Recognition of an AlpA family phage regulatory protein by an antibody Fv

The starting design is an antibody Fv set against a largely helical face of an AlpA family phage regulatory protein from Pseudomonadota. All structures and binding changes here come from a computational model, and none is measured.

Target sequence: MNSLPATDGGSPRVIFIEQLADLIGKTPATIRTFVSKAQYRHLIPPPFKMPHSRRLCWYEHEVFAWIEQSHRGQQ

Starting design: VH: EVQLVESGGGLVQPGGSLRLSCAASGFTFSYYYMNWVRQAPGKGLEWVGQIRSKTSSYTTHYAESVKGRFTISRDDSKNSLYLQMNSLKTEDTAVYYCARMLPLTPRDLYWGQGTTVTVSS VL: DIVMTQTPLSLSVTPGQPASISCKSSQSLVNILGDNLLNWVLQKPGQSPQRLIYEASNRASGVPDRFSGSGSGTDFTLKISRVEAEDVGVYYCMQSGNLLTFGQGTKLEIK

Backbone model:
């Protein structure tokens, strides 16, 4: 993903679980549950982890693409 | 901290046109779907229309009562939402509010203070 | 089109007494995640509307705990356990699952 509206300094913007929770209307606890269980992972955008970190991360542009796809899927 | 300020209301004759503005501050405007909601004197709230985010290609939706006459637009660089109202009718007389809402949740729903449009001869 | 029906349309309550407002939708408001996309909005006299309850039962920030929402599917209720003078205004239910649709409003007054 090279050409992104939310990039900052040539790198994609990264958001964390608290920001994701606010954007999609879930609690951080619910998001952690969805990450931890394969049957629920489709209910959130897929996370990644930074090297040497346990912290769940998301690229902002991938979050919004996921939101758009989810909204269209709900009609 | 969060603010939505409507402006551009006034008195207009039937068949006339008017353009409303909504200035946003204190939040990331580009994340939000934006709505226009109106309230006729002594009446309840009525949804007028919505414009979605850039990721949703700024698609718009309108209530049947205004479709074809009203056009919603936004300028994310100016944190501004607009309502162009054409072919105005007396039944369009109302206070017009802008309201923000995230695509998947109404948790952060926030309303402006409103601007008054009066359509009368 | 989703139709939202509120009852009663007007309510006069003695201070300290409970109040209850019903909202019924013409279609189920449950999404695939089990969330009920029904919200309550309060408009106090001379003010803009303000959020009260979102997704059937969650109080918005700053809303006193005497307000509670319940229900699922098509039938929803807002309750105020002890009405206070500051609670006067018009209460609207609003669906947010497919654009926005408001109920007719319920005017709450102090007796």
């Amino acid at each position: 993903m090279n050409s992104l509206p939310a990039t900052d300094g040539g790198s994609p913007r990264v958001i964390f679980i608290e920001q994701l929770a606010d954007l999609i209307g879930k609690t951080p606890a619910t998001i952690r549950t969805f990450v931890s269980k394969a049957q629920y992972r489709h209910l959130i955008p897929p996370p990644f982890k930074m090297p040497h970190s346990r912290r769940l991360c998301w690229y902002e542009h991938e979050v919004f693409a996921w939101i758009e796809q989810s909204h269209r899927g709900q009609q | 901290e969060v603010q939505l300020v409507e402006s551009g209301g006034g008195l207009v004759q039937p068949g006339g046109s008017l353009r409303l503005s909504c200035a946003a501050s204190g939040f990331t405007f580009s994340y939000y779907y934006m709505n226009w909601v109106r309230q006729a004197p002594g009446k309840g709230l009525e949804w007028v229309g919505q414009i979605r985010s850039k990721t949703s290609s700024y698609t718009t939706h309108y209530a049947e009562s205004v479709k074809g006459r009203f056009t919603i637009s936004r300028d994310d660089s100016k944190n501004s939402l607009y309502l162009q109202m054409n072919s105005l009718k007396t039944e369009d007389t109302a206070v017009y509010y802008c309201a923000r809402m995230l695509p998947l949740t109404p948790r952060d729903l926030y309303w402006g203070q409103g601007t008054t449009v009066t359509v009368s001869s | 089109d989703i139709v939202m029906t509120q009852t009663p349309l007007s309510l006069s309550v003695t201070p300290g007494q409970p109040a209850s407002i019903s909202c019924k939708s013409s279609q189920s408001l449950v999404n695939i995640l089990g969330d009920n996309l029904l919200n309550w909005v309060l408009q106090k006299p001379g003010q803009s509307p303000q959020r009260l309850i979102y997704e059937a039962s969650n109080r918005a920030s700053g809303v006193p705990d005497r307000f509670s929402g319940s229900g699922s599917g098509t039938d929803f209720t807002l309750k105020i356990s002890r009405v206070e003078a500051e609670d006067v205004g018009v209460y609207y239910c609003m669906q947010s699952g497919n654009l926005l649709t408001f109920g007719q409003g319920t005017k709450l007054e102090i007796k």

Binder residues carry H: for the heavy chain or L: for the light, and target residues have no prefix. Numbering is sequential along each chain.

In CDR-H1, H:Tyr31 lies against Leu23 and Phe64 and hydrogen-bonds to Glu60, while H:Tyr33 bonds to His71. H:Thr55 of CDR-H2 meets Phe64 and Glu68. CDR-H3, from H:Leu102 to H:Thr105, covers Leu23, Ile24, Gly25 and Ile67, and H:Arg107 forms a salt bridge with Asp22. In CDR-L1, L:Leu33 touches Leu43 and L:Asp35 pairs with Lys26.

1. H:P103L + H:T105N alters CDR-H3, where the proline rests on Ile67 and the threonine on Ile24 and Gly25. Predicted affinity falls, and the start remains the working design. The leucine extends to Glu68 and His71 and the asparagine bonds to the Asp22 backbone, but H:Tyr31 leaves Leu23 and H:Leu104 leaves Ile24. The lost nonpolar packing may outweigh the additions.

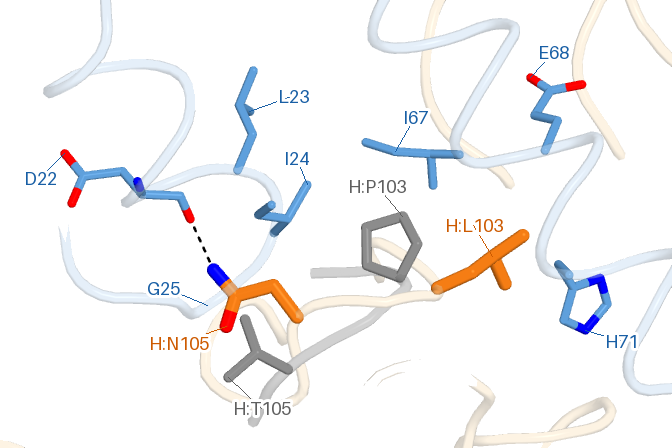
H:P103L + H:T105N near Asp22, Ile24, Ile67 and His71, with old side chains gray, new ones orange and target residues blue. Dashes in these pictures mark polar contacts in a single prediction; a bond that most other predictions lack is treated as absent in the text.

2. H:Y31F + H:T55N replaces the tyrosine that contacts Leu23, Glu60 and Phe64, and the threonine beside Phe64 and Glu68. The pair is predicted to be very damaging. The model cannot place this variant reliably. Removing the hydroxyl available to Glu60 is a plausible cause, though the effects of the swaps cannot be separated.

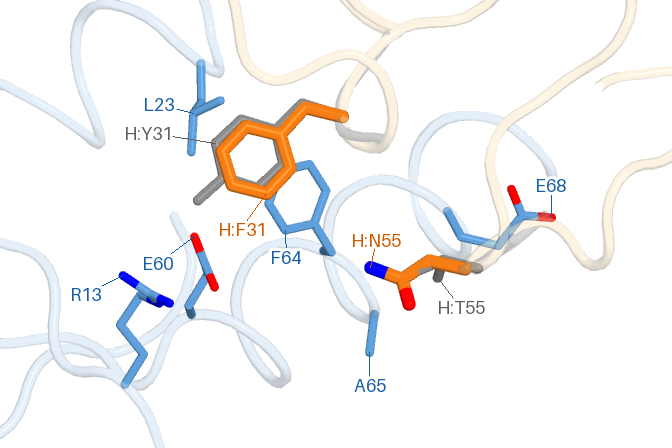
H:Y31F + H:T55N beside Leu23, Glu60, Phe64 and Glu68.

3. H:R52E + L:L33I reverses the charge of a CDR-H2 residue that grazes His71 and reshapes the leucine on Leu43. By the model, the variant is less likely to bind. Its placement is uncertain, so contacts cannot show whether charge or shape is responsible.

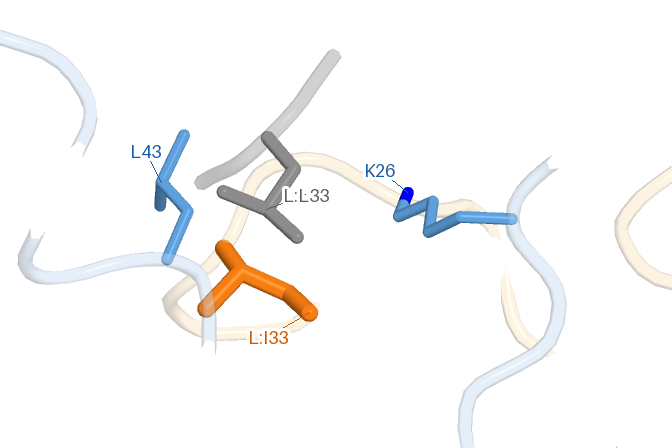
L:L33I with Lys26 and Leu43.

4. L:L33F puts an aromatic ring in place of the CDR-L1 leucine touching Leu43. Predicted affinity rises sharply, and this becomes the working design. The phenylalanine keeps Leu43 and reaches Ile24, Lys26, Phe34 and Trp66, while H:Pro103 gains His71. In this setting, the broader side chain appears to fill a largely hydrophobic pocket that the leucine only borders.

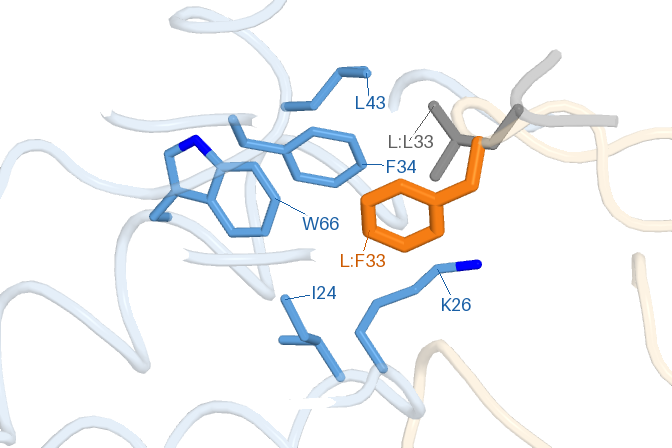
L:L33F among Ile24, Lys26, Phe34, Leu43 and Trp66.

5. H:P103L + H:T105V exchanges the proline, now against Ile67 and His71, and the threonine over Ile24 and Gly25. The result is a large predicted loss. Valine keeps the threonine's partners, but leucine gives up Ile67, and the hydrogen bonds from H:Tyr31 to Glu60 and H:Tyr33 to His71 disappear. A change in CDR-H3 seems to unsettle CDR-H1 as well.

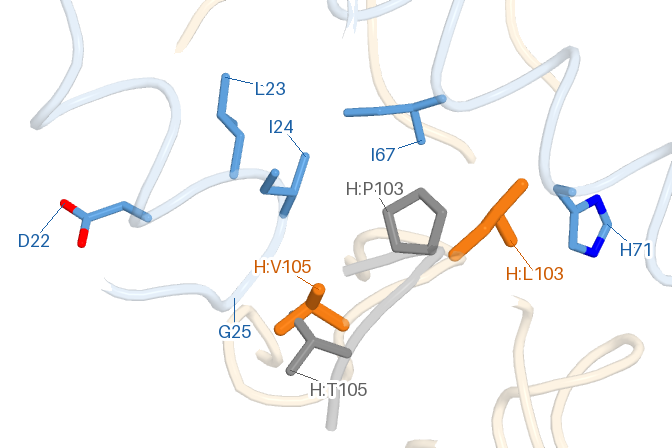
H:P103L + H:T105V near Ile24, Gly25, Ile67 and His71.

6. H:T105V + L:F33L removes the hydroxyl beside Ile24 and Gly25 and returns the pocket phenylalanine to leucine. The model makes binding much less likely. The Fv shifts, valine holds only Ile24, and leucine retains Leu43 with a backbone hydrogen bond to Lys26. H:Tyr33 also loses His71. Thinner packing at neighbouring sites may allow the whole binder to slip.

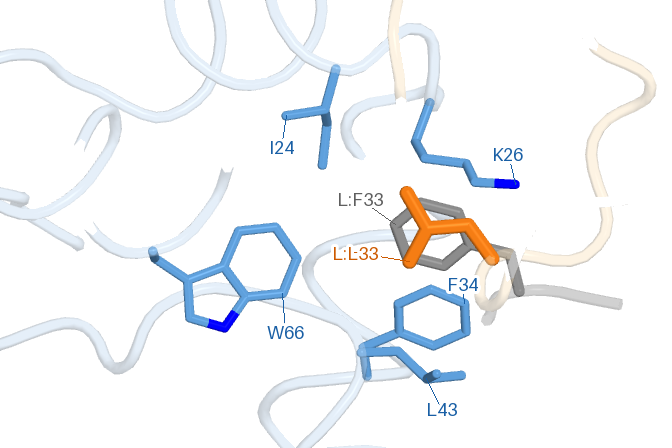
L:F33L with Ile24, Lys26, Phe34, Leu43 and Trp66.

7. H:P103W + L:D35F substitutes aromatics for the proline on Ile67 and His71 and the aspartate paired with Lys26. Predicted affinity falls steeply. No dependable binding geometry emerges. Phenylalanine cannot make the salt bridge, and tryptophan may crowd the target helix, so either could contribute.

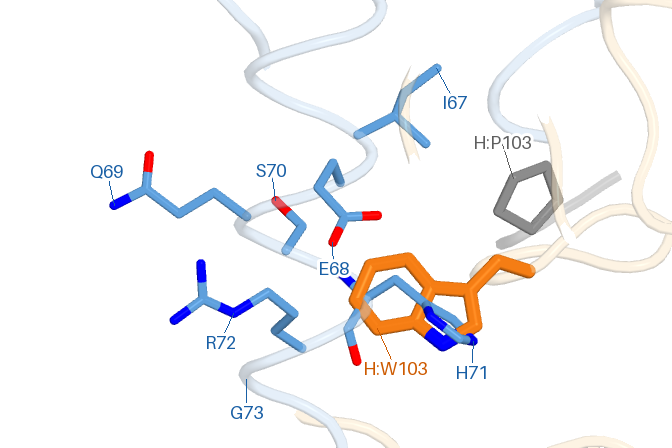
H:P103W laid onto the earlier design's pose, beside target residues Ile67 through Gly73.

8. L:D35A trims the same partner of Lys26 to a methyl side chain. This swap alone is predicted to be very harmful. The model finds no settled arrangement for the complex. Since alanine adds no bulk, the likely cause is loss of the carboxylate that complements the lysine's positive charge.

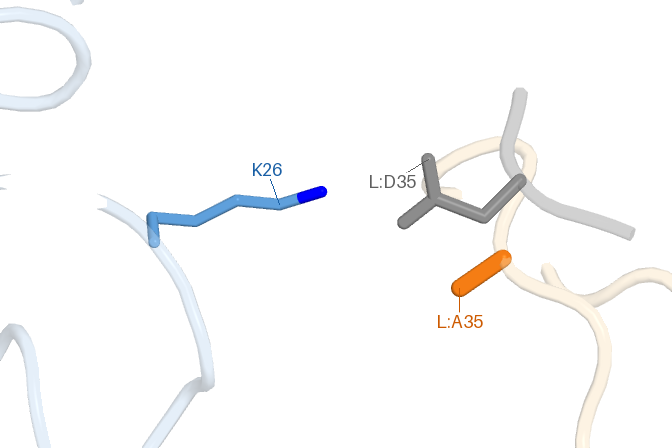
L:D35A opposite Lys26.

9. H:S53T + L:G97Y changes a CDR-H2 serine with no lasting target contact and a CDR-L3 glycine that just reaches Gln74. The pair is predicted to be advantageous, and both swaps enter the working design. The tyrosine lies against Gln74 and makes backbone-mediated hydrogen bonds with it. H:Ser56 picks up Glu68, while L:Asn31 loosens from Gln74. The added hold near the helix end is a likely explanation, although the threonine may contribute.

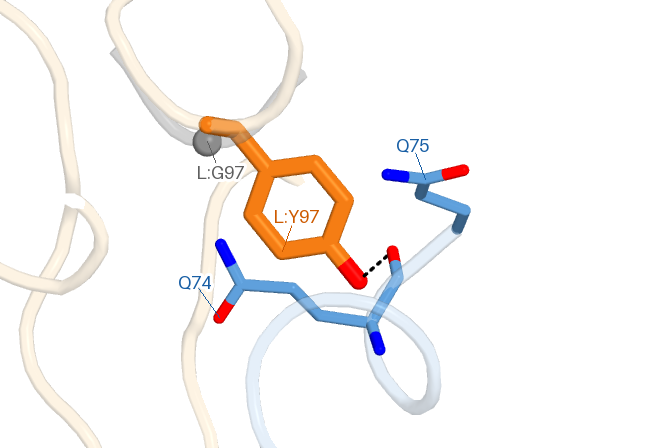
L:G97Y beside Gln74 and Gln75.

10. H:P103G + L:L37I removes the proline ring from Ile67 and His71 and alters a CDR-L1 leucine at the fringe of Gln74. A large predicted loss follows, with no trustworthy placement. Glycine may leave CDR-H3 too flexible, but the light-chain swap is not excluded as a cause.

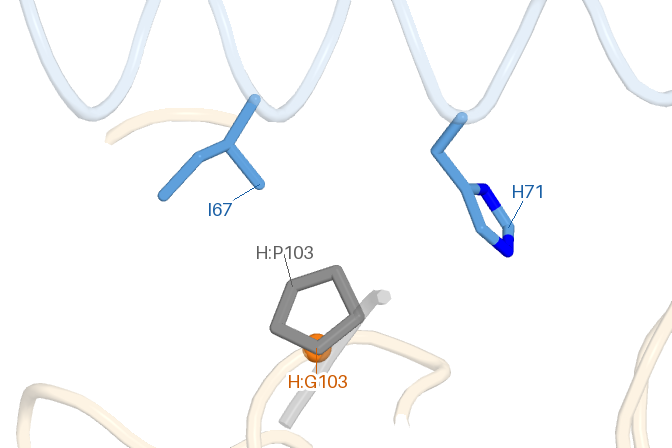
H:P103G laid onto the earlier design's pose, with Ile67 and His71.

11. H:P106S + H:D108S places serines at CDR-H3 positions that make no consistent contact with the target. Predicted affinity rises, and both are carried forward. Neither serine engages the target, but H:Leu104 gains Trp66 while losing His71, and the L:Tyr97 backbone bonds to His71. H:Ser56 loses its packing against Glu68. The benefit is presumably indirect, through loop shape or charge.

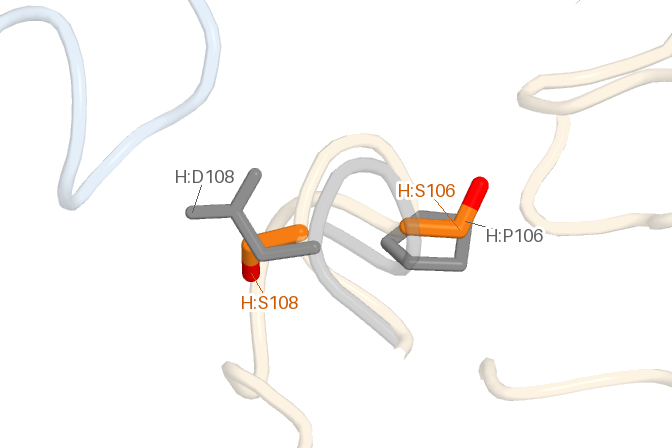
H:P106S + H:D108S, with no target residue near enough to be drawn.

12. H:T53A + L:N31Y shortens a threonine that skims Glu68 and enlarges a CDR-L1 asparagine that skims Gln74. By the model, this variant is far less likely to bind. The new tyrosine meets Gln74 and hydrogen-bonds to His71, but H:Tyr33 and L:Tyr97 lose their bonds to that histidine, and L:Ile32 moves from Trp66 to Ser70 and Gln74. The tyrosine may be displacing better partners of His71.

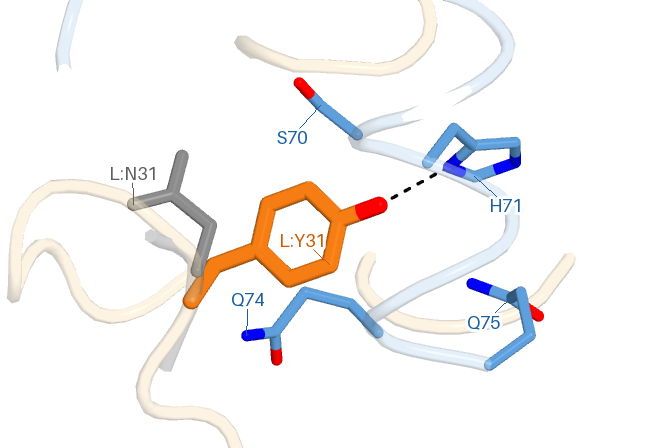
L:N31Y near Ser70, His71, Gln74 and Gln75.

13. H:T105V, by itself, trades a hydroxyl for a methyl on the residue covering Ile24 and Gly25. The swap is predicted to be harmful. Valine keeps both contacts, while H:Leu104 loses Trp66 and L:Asn98 gains Gln75. The contacts explain little, though a small polar group may suit this spot beside the target's backbone.

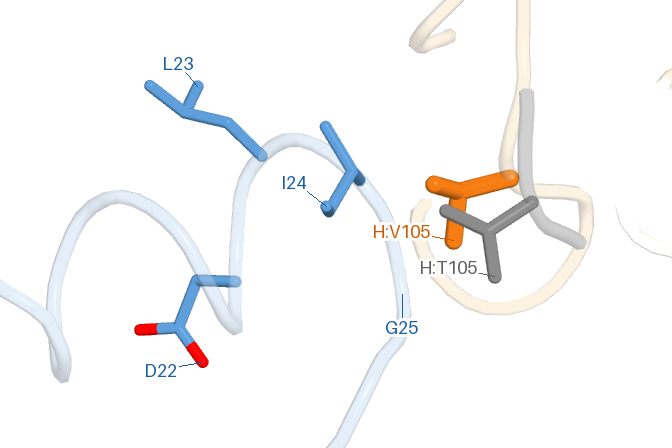
H:T105V beside Asp22, Leu23, Ile24 and Gly25.

14. H:Y33T + H:L102M replaces the tyrosine that now hydrogen-bonds to Glu68 and His71, and the leucine on Leu23. Predicted affinity falls. Methionine still meets Leu23, but threonine makes no stable contact, and L:Tyr97 loses hydrogen bonds at His71 and Gln74. The threonine is probably too short to reach the helix, though neither swap is tested alone.

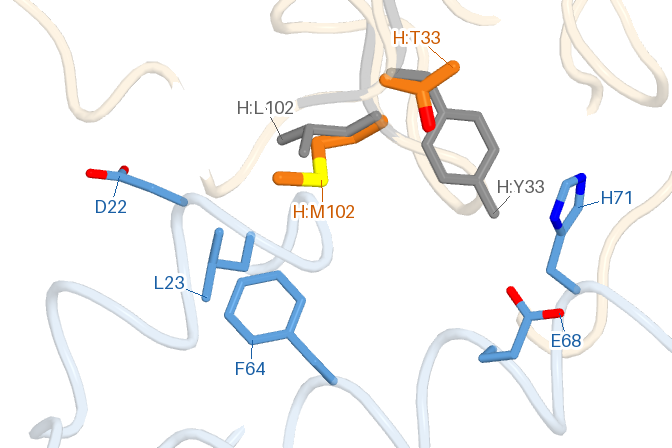
H:Y33T + H:L102M with Leu23, Phe64, Glu68 and His71.

15. H:L104F + L:F33E enlarges the leucine lying on Trp66, Ile67 and Ser70 and puts an acid in place of the pocket phenylalanine. The combination is predicted to be severely damaging. The binder moves, carrying H:Phe104 to His71, Arg72 and Gln75 and leaving the glutamate in glancing contact with Ser70 and His71. Both the added bulk and the cost of burying a charge could drive it off the hydrophobic surface.

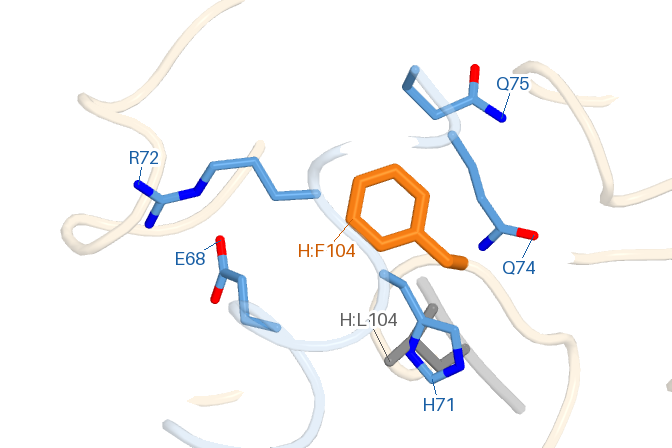
H:L104F near His71, Arg72 and Gln75, with the old binder laid onto the new pose.

16. L:F33L, now alone, restores leucine where the ring contacts Ile24, Lys26, Phe34, Leu43 and Trp66. The swap is predicted to be tolerated, with essentially no change, and the working design keeps phenylalanine. Leucine misses Phe34 and Trp66 but here reaches Ile24, Lys26 and Leu43, and its backbone bonds to Lys26. The swaps adopted since variant 4 may seat it better, making the ring less important.

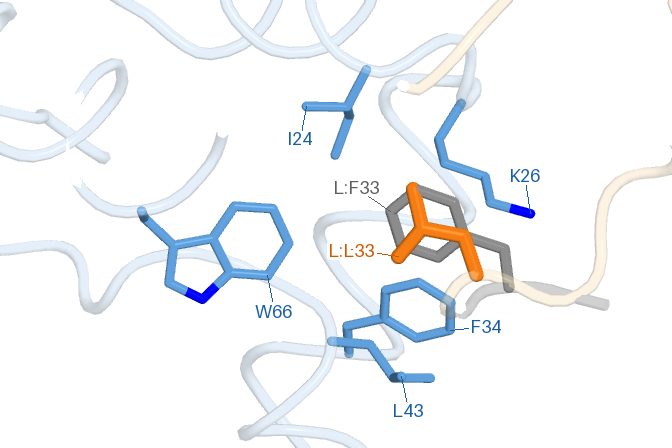
L:F33L among Ile24, Lys26, Phe34, Leu43 and Trp66.

17. H:R52Y + L:F33E changes the arginine at the edge of His71 and Gln75, together with the pocket phenylalanine. The predicted loss is large. Tyrosine rests on His71 and bonds to Gln75, while H:Tyr33 loses its bond to Glu68. Glutamate stays by Lys26 and Leu43 but lacks the contacts with Ile24, Phe34 and Trp66. A carboxylate probably suits this pocket poorly despite the nearby lysine, although again it comes with another swap.

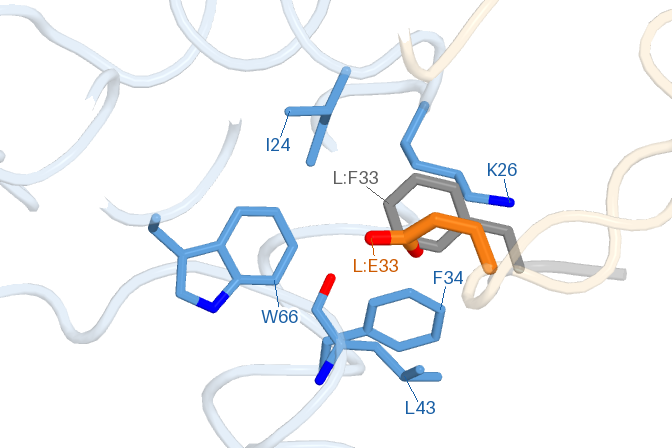
L:F33E with Ile24, Lys26, Phe34, Leu43 and Trp66.

The best design of the series is variant 11, which carries H:S53T + H:P106S + H:D108S + L:L33F + L:G97Y. Its predicted affinity is far above that of the start, and its interface is modelled with confidence.

Final design: VH: EVQLVESGGGLVQPGGSLRLSCAASGFTFSYYYMNWVRQAPGKGLEWVGQIRTKTSSYTTHYAESVKGRFTISRDDSKNSLYLQMNSLKTEDTAVYYCARMLPLTSRSLYWGQGTTVTVSS VL: DIVMTQTPLSLSVTPGQPASISCKSSQSLVNIFGDNLLNWVLQKPGQSPQRLIYEASNRASGVPDRFSGSGSGTDFTLKISRVEAEDVGVYYCMQSYNLLTFGQGTKLEIK

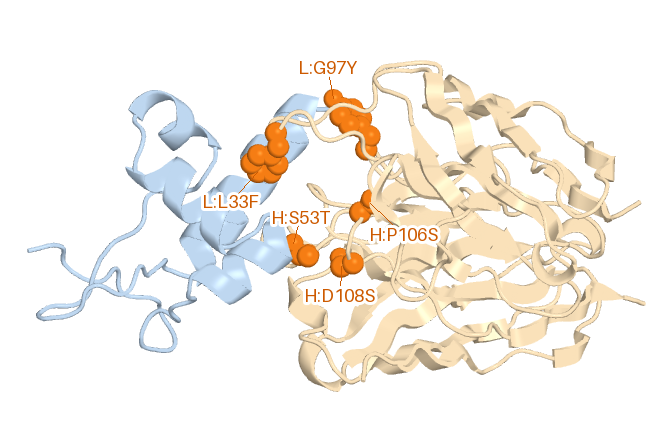
The whole final complex, with the target pale blue, the binder pale orange and side chains that differ from the start as orange spheres.

The predictions favor a binder that covers this target's hydrophobic surface and satisfies the polar groups around it. At L:33 they favor a large nonpolar side chain facing Ile24, Phe34, Leu43 and Trp66. Phenylalanine is far better in the starting context, although leucine does about as well in the final one. Beside it, L:35 calls for an aspartate to pair with Lys26.

Along the helical stretch from Glu60 to Gln74, the favored design uses tyrosines that combine packing with hydrogen bonds: H:Tyr31 at Glu60, H:Tyr33 at Glu68 and His71, and L:Tyr97 at Gln74. In CDR-H3 it keeps H:Leu102 on Leu23, H:Pro103 and H:Leu104 around Ile67, and H:Thr105 on Ile24 and Gly25, with serines at H:106 and H:108 outside the contact surface. Of these preferences, only threonine over valine at H:105 rests on an isolated swap.

The predictions argue against removing the charge at L:35 and, less directly, against an acid at L:33, replacement of H:Pro103, or extra bulk at H:104 and L:31. A new contact tends to bring no predicted gain when it comes at the expense of the established tyrosine hydrogen bonds.